# Interface mutations in a minibinder against a bacterial globin domain

The starting design is a 78-residue, three-helix minibinder modelled against a bacterial globin domain-containing protein. Its first helix lies in a largely hydrophobic cleft, flanked by the other two. All structures and binding outcomes here are computed predictions, not measurements.

Target sequence: MTVQGELLETSFQAIVLHGEAFVTAFYERLFTRFPETRAFFAATDMFEQRKKLQQSLALIVQHMQHPEVLGDMLRELGQRHVTYGIRPEHYPLVGAVLLETFADFLGKHWTQAHHDAWVKGYEAVSSLMLQGTQEPPVA

Starting design: SNPFMLLVFGFALMAMAAMAKTRKELEEMKKAVEDYLEDVREDRRRARENGLEEFDDVYDFLEDWAENILRELRKRLQ

Computed backbone of the complex, before any changes:
């Protein structure tokens, strides 16, 4: 858990270092892996969309540089108990684009430990959200 | 306020909406994205209350993302 959080944070810092290239690759992989998502952007200026994602991600990562902030965020999401109908089996589909993009940018520095930490991070988020709605209170 | 987790959820919803084909699946995705949009708006309020007004651009981005998905889903449900 704590070691996994450090790997996630290091991955986020790499995103900040390569932000423009990262978001370009992210959307290219998204449209390749899920071609139907192109329809969602039919009227979108993709240049501006990538800039907004890059700026948003940089700001978010800078805010999360403290490990306790990430933990608090995950607990808050679990308390909201909202899953939007997302089931645990759907998180690997989402994560595939992110993991592939991270792997592209970290190259030989992307390890099985990074992959496992991100998979576990997605699973932990899913469990916290489901437990937040269905977690039995201690009597 | 957790704009990162909303980014992750928005991405997940986009991928799931792309795979929706039946009317039942489209209606389920529409409801899911509508609920997500309400949460984006709530998190914006929380961020402002905590002095994170610089995140307004992040929440604008997330709302635009959600609205793009909803526009397409509504079109397909007609």
């Amino acid at each position: 858990m704590t070691v996994q959080g450090e790997l996630l944070e290091t991955s986020f810092q790499a995103i900040v270092l390569h932000g423009e290239a990262f978001v370009t690759a992210f959307y290219e992989r998204l449209f390749t892996r899920f071609p139907e998502t192109r329809a969602f952007f039919a009227a979108t200026d993709m240049f501006e969309q990538r800039k907004k994602l890059q700026q948003s991600l940089a700001l978010i990562v800078q805010h999360m540089q403290h490990p306790e902030v990430l933990g608090d965020m995950l607990r808050e999401l679990g308390q909201r108990h909202v899953t939007y109908g997302i089931r645990p089996e759907h998180y690997p589909l989402v994560g595939a684009v992110l993991l592939e993009t991270f792997a592209d940018f970290l190259g030989k520095h992307w390890t099985q430990a990074h992959h496992d930490a991100w998979v576990k991070g997605y699973e932990a988020v899913s469990s916290l959200m489901l437990q937040g709605t269905q977690e039995p209170p201690v009597a | 306020s957790n704009p990162f987790m909303l980014l992750v959820f928005g991405f997940a919803l986009m991928a799931m909406a792309a795979m929706a084909k039946t009317r039942k699946e489209l209606e389920e995705m529409k409801k899911a994205v509508e609920d997500y949009l309400e949460d984006v708006r709530e998190d914006r309020r929380r961020a402002r209350e905590n002095g994170l007004e610089e995140f307004d651009d992040v929440y604008d981005f997330l709302e635009d993302w959600a609205e793009n998905i909803l526009r397409e889903l509504r079109k397909r449900l007609q």

Binder helix 1 runs from target I60 and M64 toward F40 and H90. Helix 2 meets the target loop bearing Y84, and helix 3 follows the target surface from H63 past K52 to F40. Mutations always refer to the binder and are carried forward only where stated.

## 1. F4V, D39L and I69W

Binder F4 contacts target F12, I60, M64 and W118; D39 pairs with target R80 and hydrogen-bonds to Y84; I69 touches target F40. The model suggests that F4V, D39L and I69W together lower affinity. No reliable pose emerges, and their effects cannot be separated.

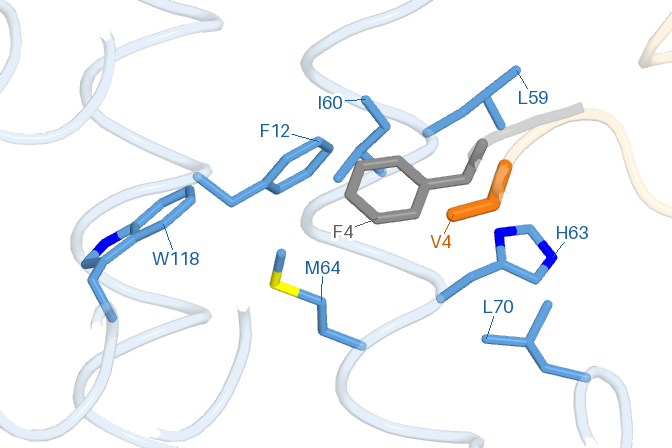
F4V near target F12, I60, M64 and W118, with the old side chain gray, the new one orange and target residues blue. In every panel, a dashed line is a polar contact in that particular model; the discussion ignores those that don't recur across predictions.

## 2. L13P

Binder L13, in helix 1, rests against target Y84 and I86. The predicted consequence of L13P for complex formation is a loss. The candidate cannot be placed confidently, possibly because proline, lacking a backbone amide hydrogen, distorts the central helix.

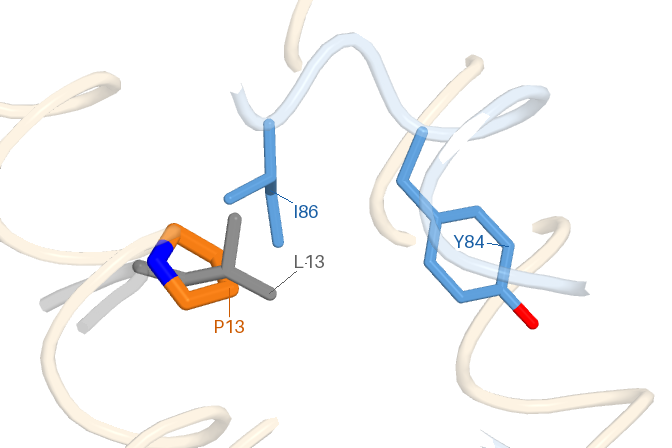
L13P beside target Y84 and I86.

## 3. D57V

Binder D57, in helix 3, only grazes target S56. Swapping in valine is predicted to make a far stronger binder. V57 packs against target Q55, and binder V8 gains target Y91. Removing a carboxylate may reduce the cost of excluding water from this edge. D57V is carried forward.

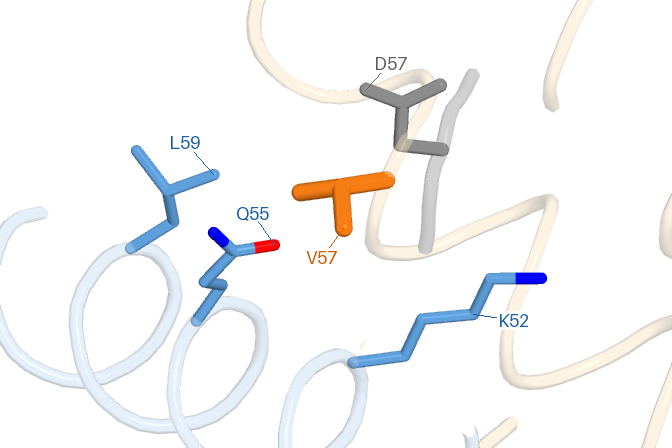
D57V with target K52, Q55 and L59.

## 4. F4M

Early in helix 1, binder F4 now contacts target I60, M64 and M73. If F4M is made, the running best is expected to be outperformed. M4 keeps the same partners, so its flexible chain may simply fit them better than a rigid ring. F4M is retained.

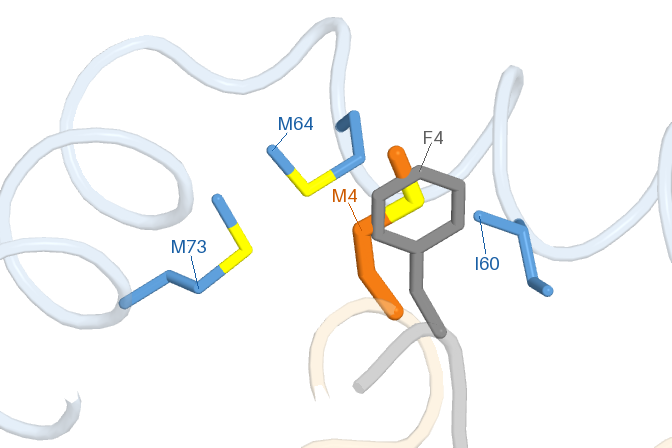
F4M among target I60, M64 and M73.

## 5. E72R

Binder E72, late in helix 3, lies against target A39 and F40. E72R may leave the binder about as potent as the running best, according to the prediction. R72 keeps both contacts, which probably depend on the side chain's aliphatic portion more than its charge.

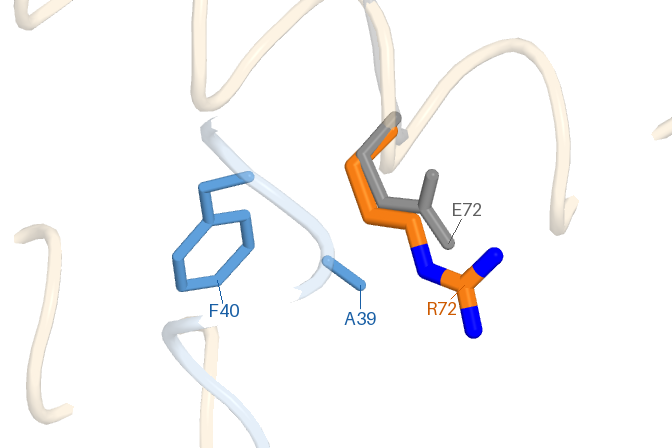
E72R beside target A39 and F40.

## 6. E54H, V58R and N68L

In helix 3, E54 skims target L59, V58 contacts target S56, L59 and I60, and N68 hydrogen-bonds to target T44. With E54H, V58R and N68L, the modelled grip is far worse. No dependable pose results. A bulky charge at position 58 is a plausible cause, but is not tested alone.

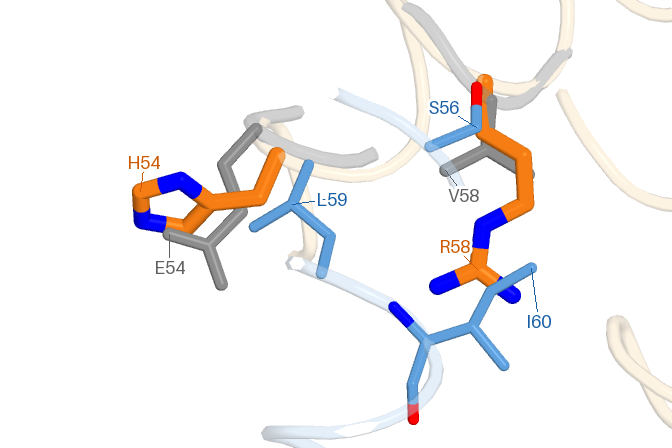
V58R and E54H, laid onto the earlier design's pose, near target S56, L59 and I60.

## 7. F61Y

Binder F61, midway along helix 3, contacts target K52 and L53. The model suggests that F61Y leaves affinity lower than before. Y61 adds a hydrogen bond to target Y27 and touches Q49, but helix 1 loses contacts with target H90 and Y91. Accommodating the hydroxyl may shift the binder unfavorably.

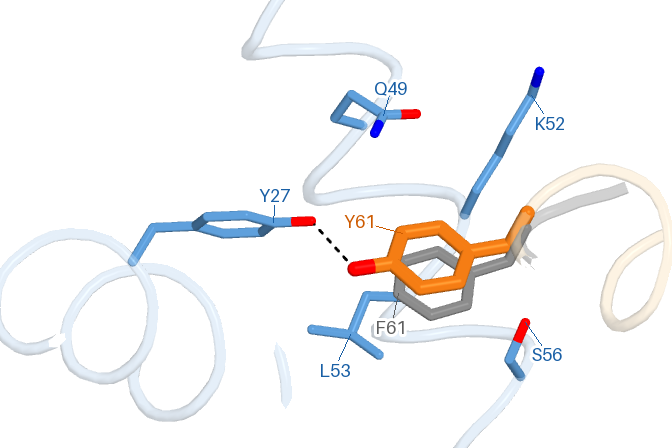
F61Y with target Y27, Q49, K52 and L53.

## 8. Y36W

Binder Y36, in helix 2, leans on target Y84. For complex formation, the computed consequence of Y36W is a large loss. W36 still meets Y84, while binder A12 and A15 lose target H90 and L93, respectively. The larger ring may disturb the seating of helix 1.

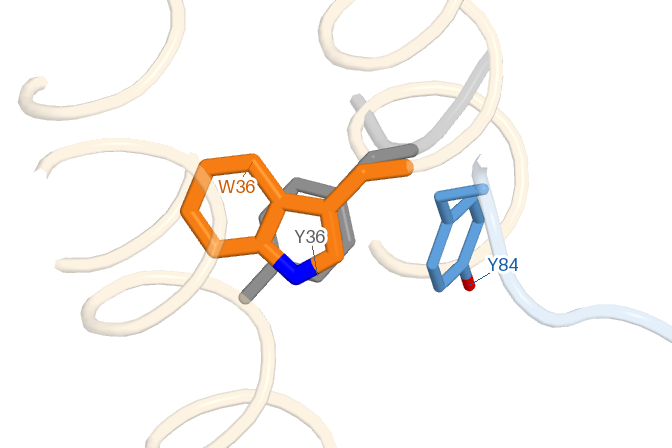
Y36W beside target Y84.

## 9. L7V

Binder L7, in helix 1, lightly touches target L57 and I60. Swapping in valine is predicted to make a much weaker binder. V7 grazes only I60, and binder V8 loses target Y91 and M129. Such light contacts hardly explain the drop; valine's lower helix propensity may contribute.

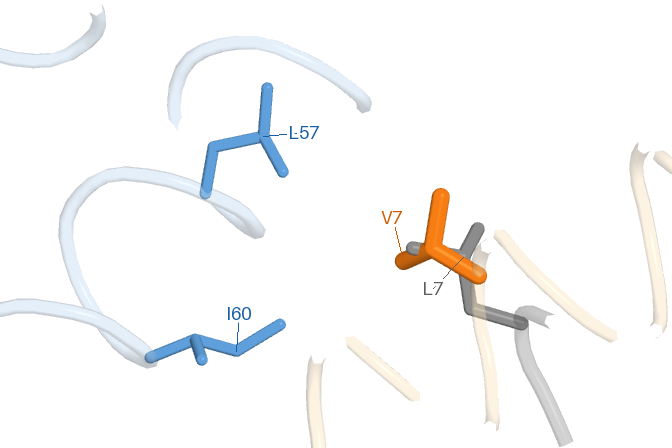
L7V near target L57 and I60.

## 10. W65L

Binder W65, in helix 3, sits against target Y27 and F41. If W65L is made, the running best is expected to remain the better binder. L65 keeps F41 but loses Y27, suggesting that the broad indole is needed to span both aromatics.

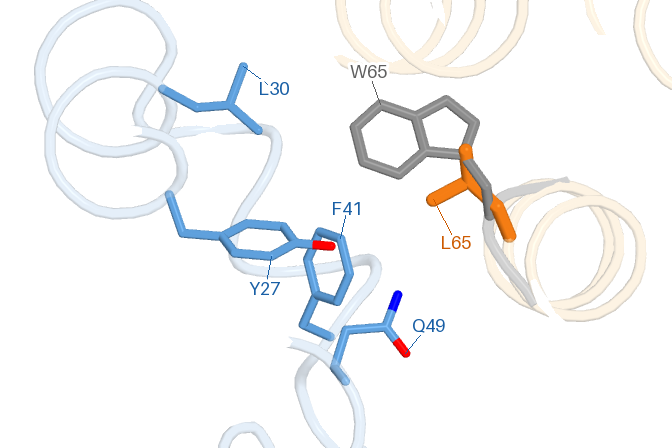
W65L with target Y27, L30, F41 and Q49.

## 11. F9Q, M14F and N68A

Binder F9 contacts target R80, T83, Y84, I86, Y91 and M129; M14 contacts target T37, F40 and F41; N68 hydrogen-bonds to target T44. Together, F9Q, M14F and N68A are predicted to render the binder more potent. Q9 hydrogen-bonds to the backbone of target V82, F14 additionally reaches target L30, and A68 meets target F41. Any of these could help, and all three are carried forward.

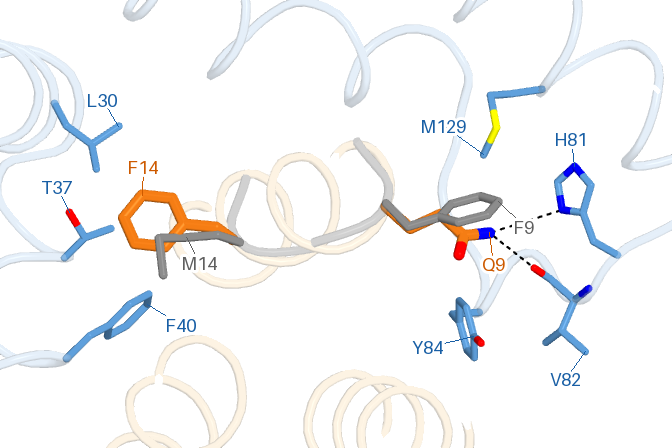
F9Q and M14F with target L30, F40, V82 and Y84.

## 12. F14M

Binder F14, in helix 1, nestles among target L30, T37, F40 and F41. With methionine restored, the binder is modelled to grip less well. M14 does not reach L30. This isolated reversion supports a contribution from phenylalanine, probably through fuller occupation of the pocket.

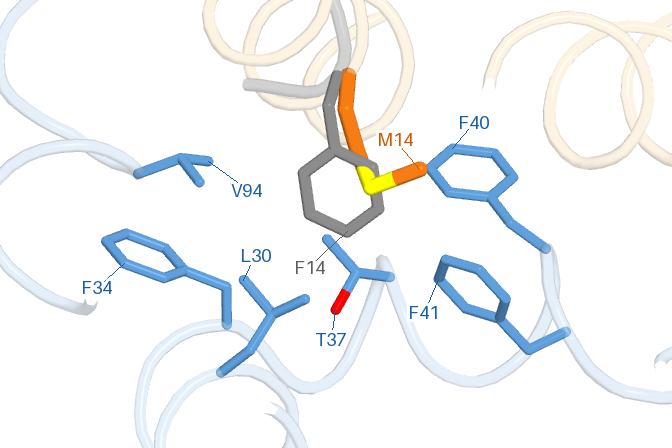
F14M among target L30, T37, F40 and F41.

## 13. D64E

Binder D64, in helix 3, forms a salt bridge with target K52. The model suggests that D64E leaves affinity about where it was. E64 preserves the bridge and also touches target T44 and Q49, so either acid appears to serve.

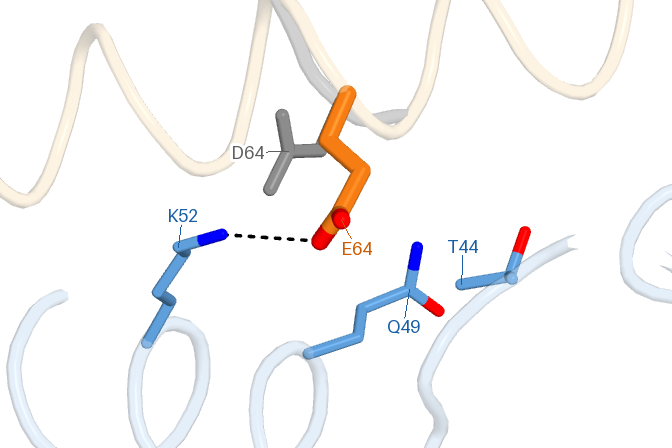
D64E with target T44, Q49 and K52.

## 14. F11A

Binder F11, midway along helix 1, contacts target V94. The predicted effect of F11A on complex formation is a large loss. A11 still touches V94, but binder M16 and V58 lose target G85 and I60, respectively. Removing the ring probably leaves a void and loosens packing.

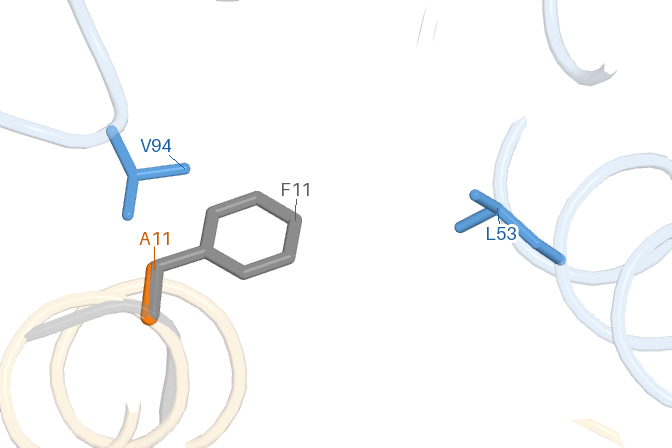
F11A near target L53 and V94.

## 15. M16Y

Binder M16, late in helix 1, lies along target G85, I86 and H90. Swapping in tyrosine is expected to leave a far weaker binder. Y16 keeps H90 but trades G85 and I86 for target R87. The rigid ring may be unable to follow the loop as methionine does.

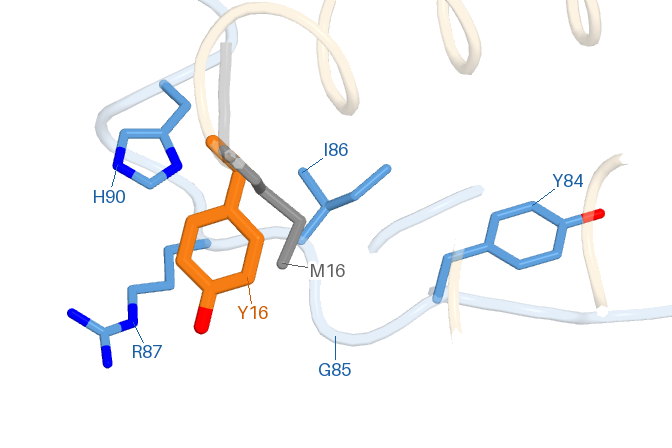
M16Y with target G85, I86, R87 and H90.

## 16. Q9R, F14M and W65M

Binder Q9 hydrogen-bonds to the target V82 backbone, F14 reaches target L30, and W65 spans target Y27 and F41. If Q9R, F14M and W65M are made, the running best is predicted to remain far ahead. The hydrogen bond and L30 contact disappear, and M65 finds no stable partner. F14M is unfavorable alone, and the others probably compound it.

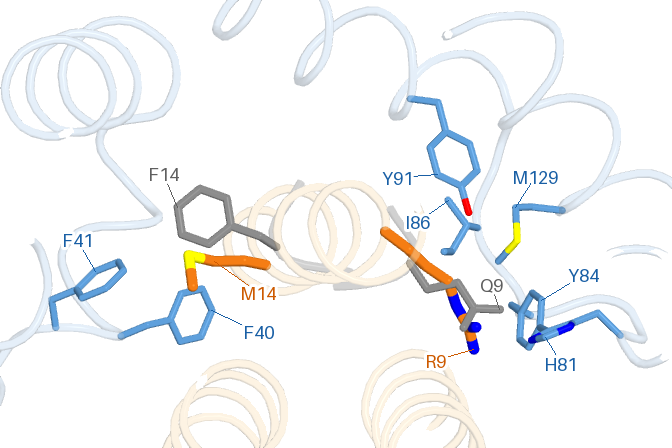
Q9R and F14M with target F40, F41, Y84 and I86.

## 17. L7F, V57D and I69M

Binder L7 touches target I60, V57 meets target Q55 and makes a backbone hydrogen bond with S56, and I69 touches target F40. L7F, V57D and I69M render the binder much less potent in the model. F7 adds target L53 and L57, M69 keeps F40, and D57 loses the hydrogen bond. Candidate 3 makes aspartate a likely cause, without excluding the others.

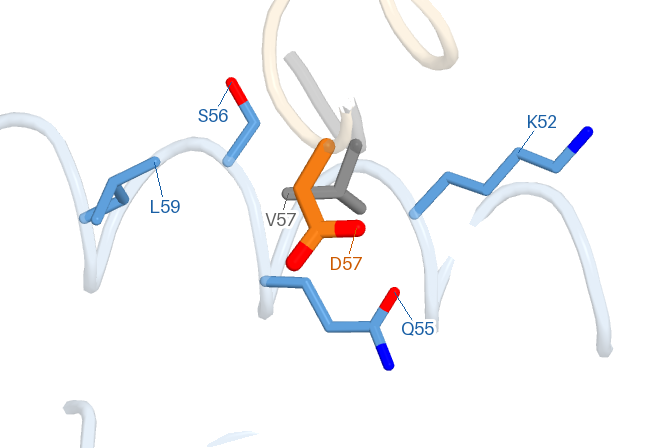
V57D with target K52, Q55, S56 and L59.

## 18. W65V

Binder W65 bridges target Y27 and F41 in the running best. With W65V, the predicted grip is far worse. Like leucine, valine reaches only F41, again suggesting that smaller aliphatic side chains cannot cover this aromatic surface.

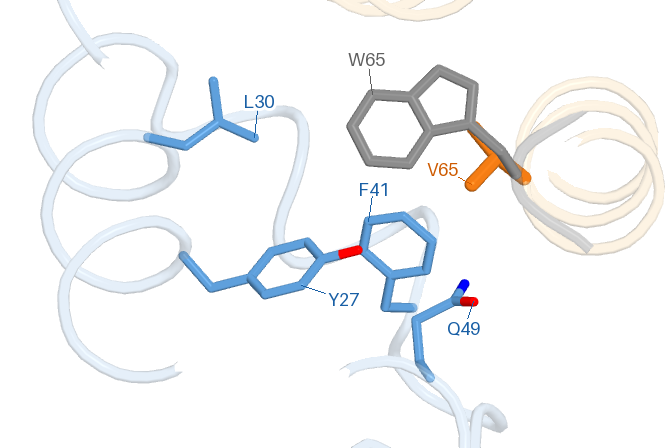
W65V near target Y27, L30, F41 and Q49.

## 19. F11L, A17G and Y36A

Binder F11, A17 and Y36 contact target V94, F40 and Y84, respectively. The model suggests that F11L, A17G and Y36A leave affinity much lower. L11 adds target F26 and L98, G17 scarcely reaches F40, and A36 still meets Y84. Lost aromatic bulk and a helix-loosening glycine could each contribute.

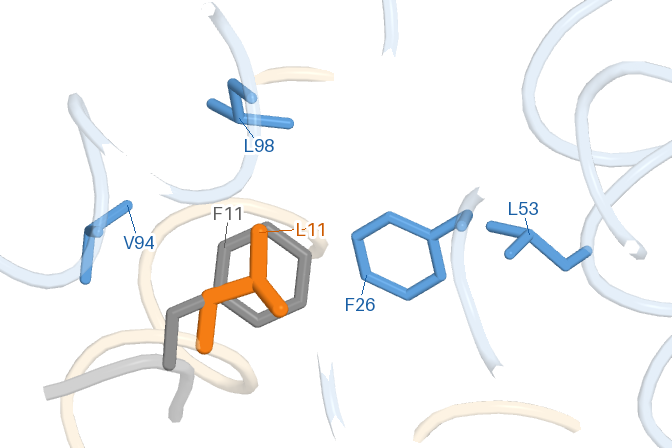
F11L among target F26, L53, V94 and L98.

## The best design and what the target favors

Candidate 11 is the overall best, carrying F4M, F9Q, M14F, D57V and N68A. It is predicted to bind far better than the starting design, with a confidently modelled interface.

Final design: SNPMMLLVQGFALFAMAAMAKTRKELEEMKKAVEDYLEDVREDRRRARENGLEEFDVVYDFLEDWAEAILRELRKRLQ

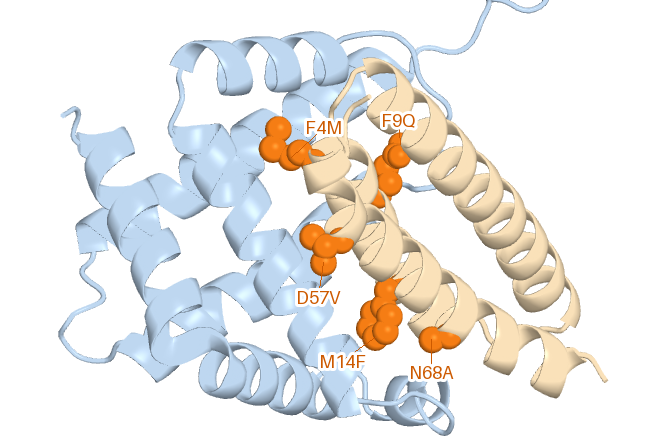
The final complex, with the target pale blue, the binder pale orange and side chains that differ from the start as orange spheres.

The predictions favor an unbroken, mostly hydrophobic helix 1 whose side chains match the cleft in shape. Phenylalanine suits binder position 11, against target V94, and position 14, among target L30, F40 and F41. Flexible methionine is preferred to the aromatics tried at positions 4 and 16, and leucine to valine at 7. Glutamine at 9 offers a hydrogen bond to the target loop, although its contribution, like that of alanine at 68, is not isolated.

On the flanking helices, the predictions favor tyrosine at binder position 36 against target Y84, valine over aspartate at 57, phenylalanine at 61, and tryptophan at 65 across target Y27 and F41. Position 64 accepts either acid opposite target K52, and position 72 tolerates a charge reversal.

The predictions argue against proline within helix 1, smaller side chains at 11, 14 or 65, and extra bulk at 16, 36 or 61. An added hydrogen bond or contact is not sufficient in itself, particularly when helix 1 loses packing around target I86, H90 and Y91 in exchange.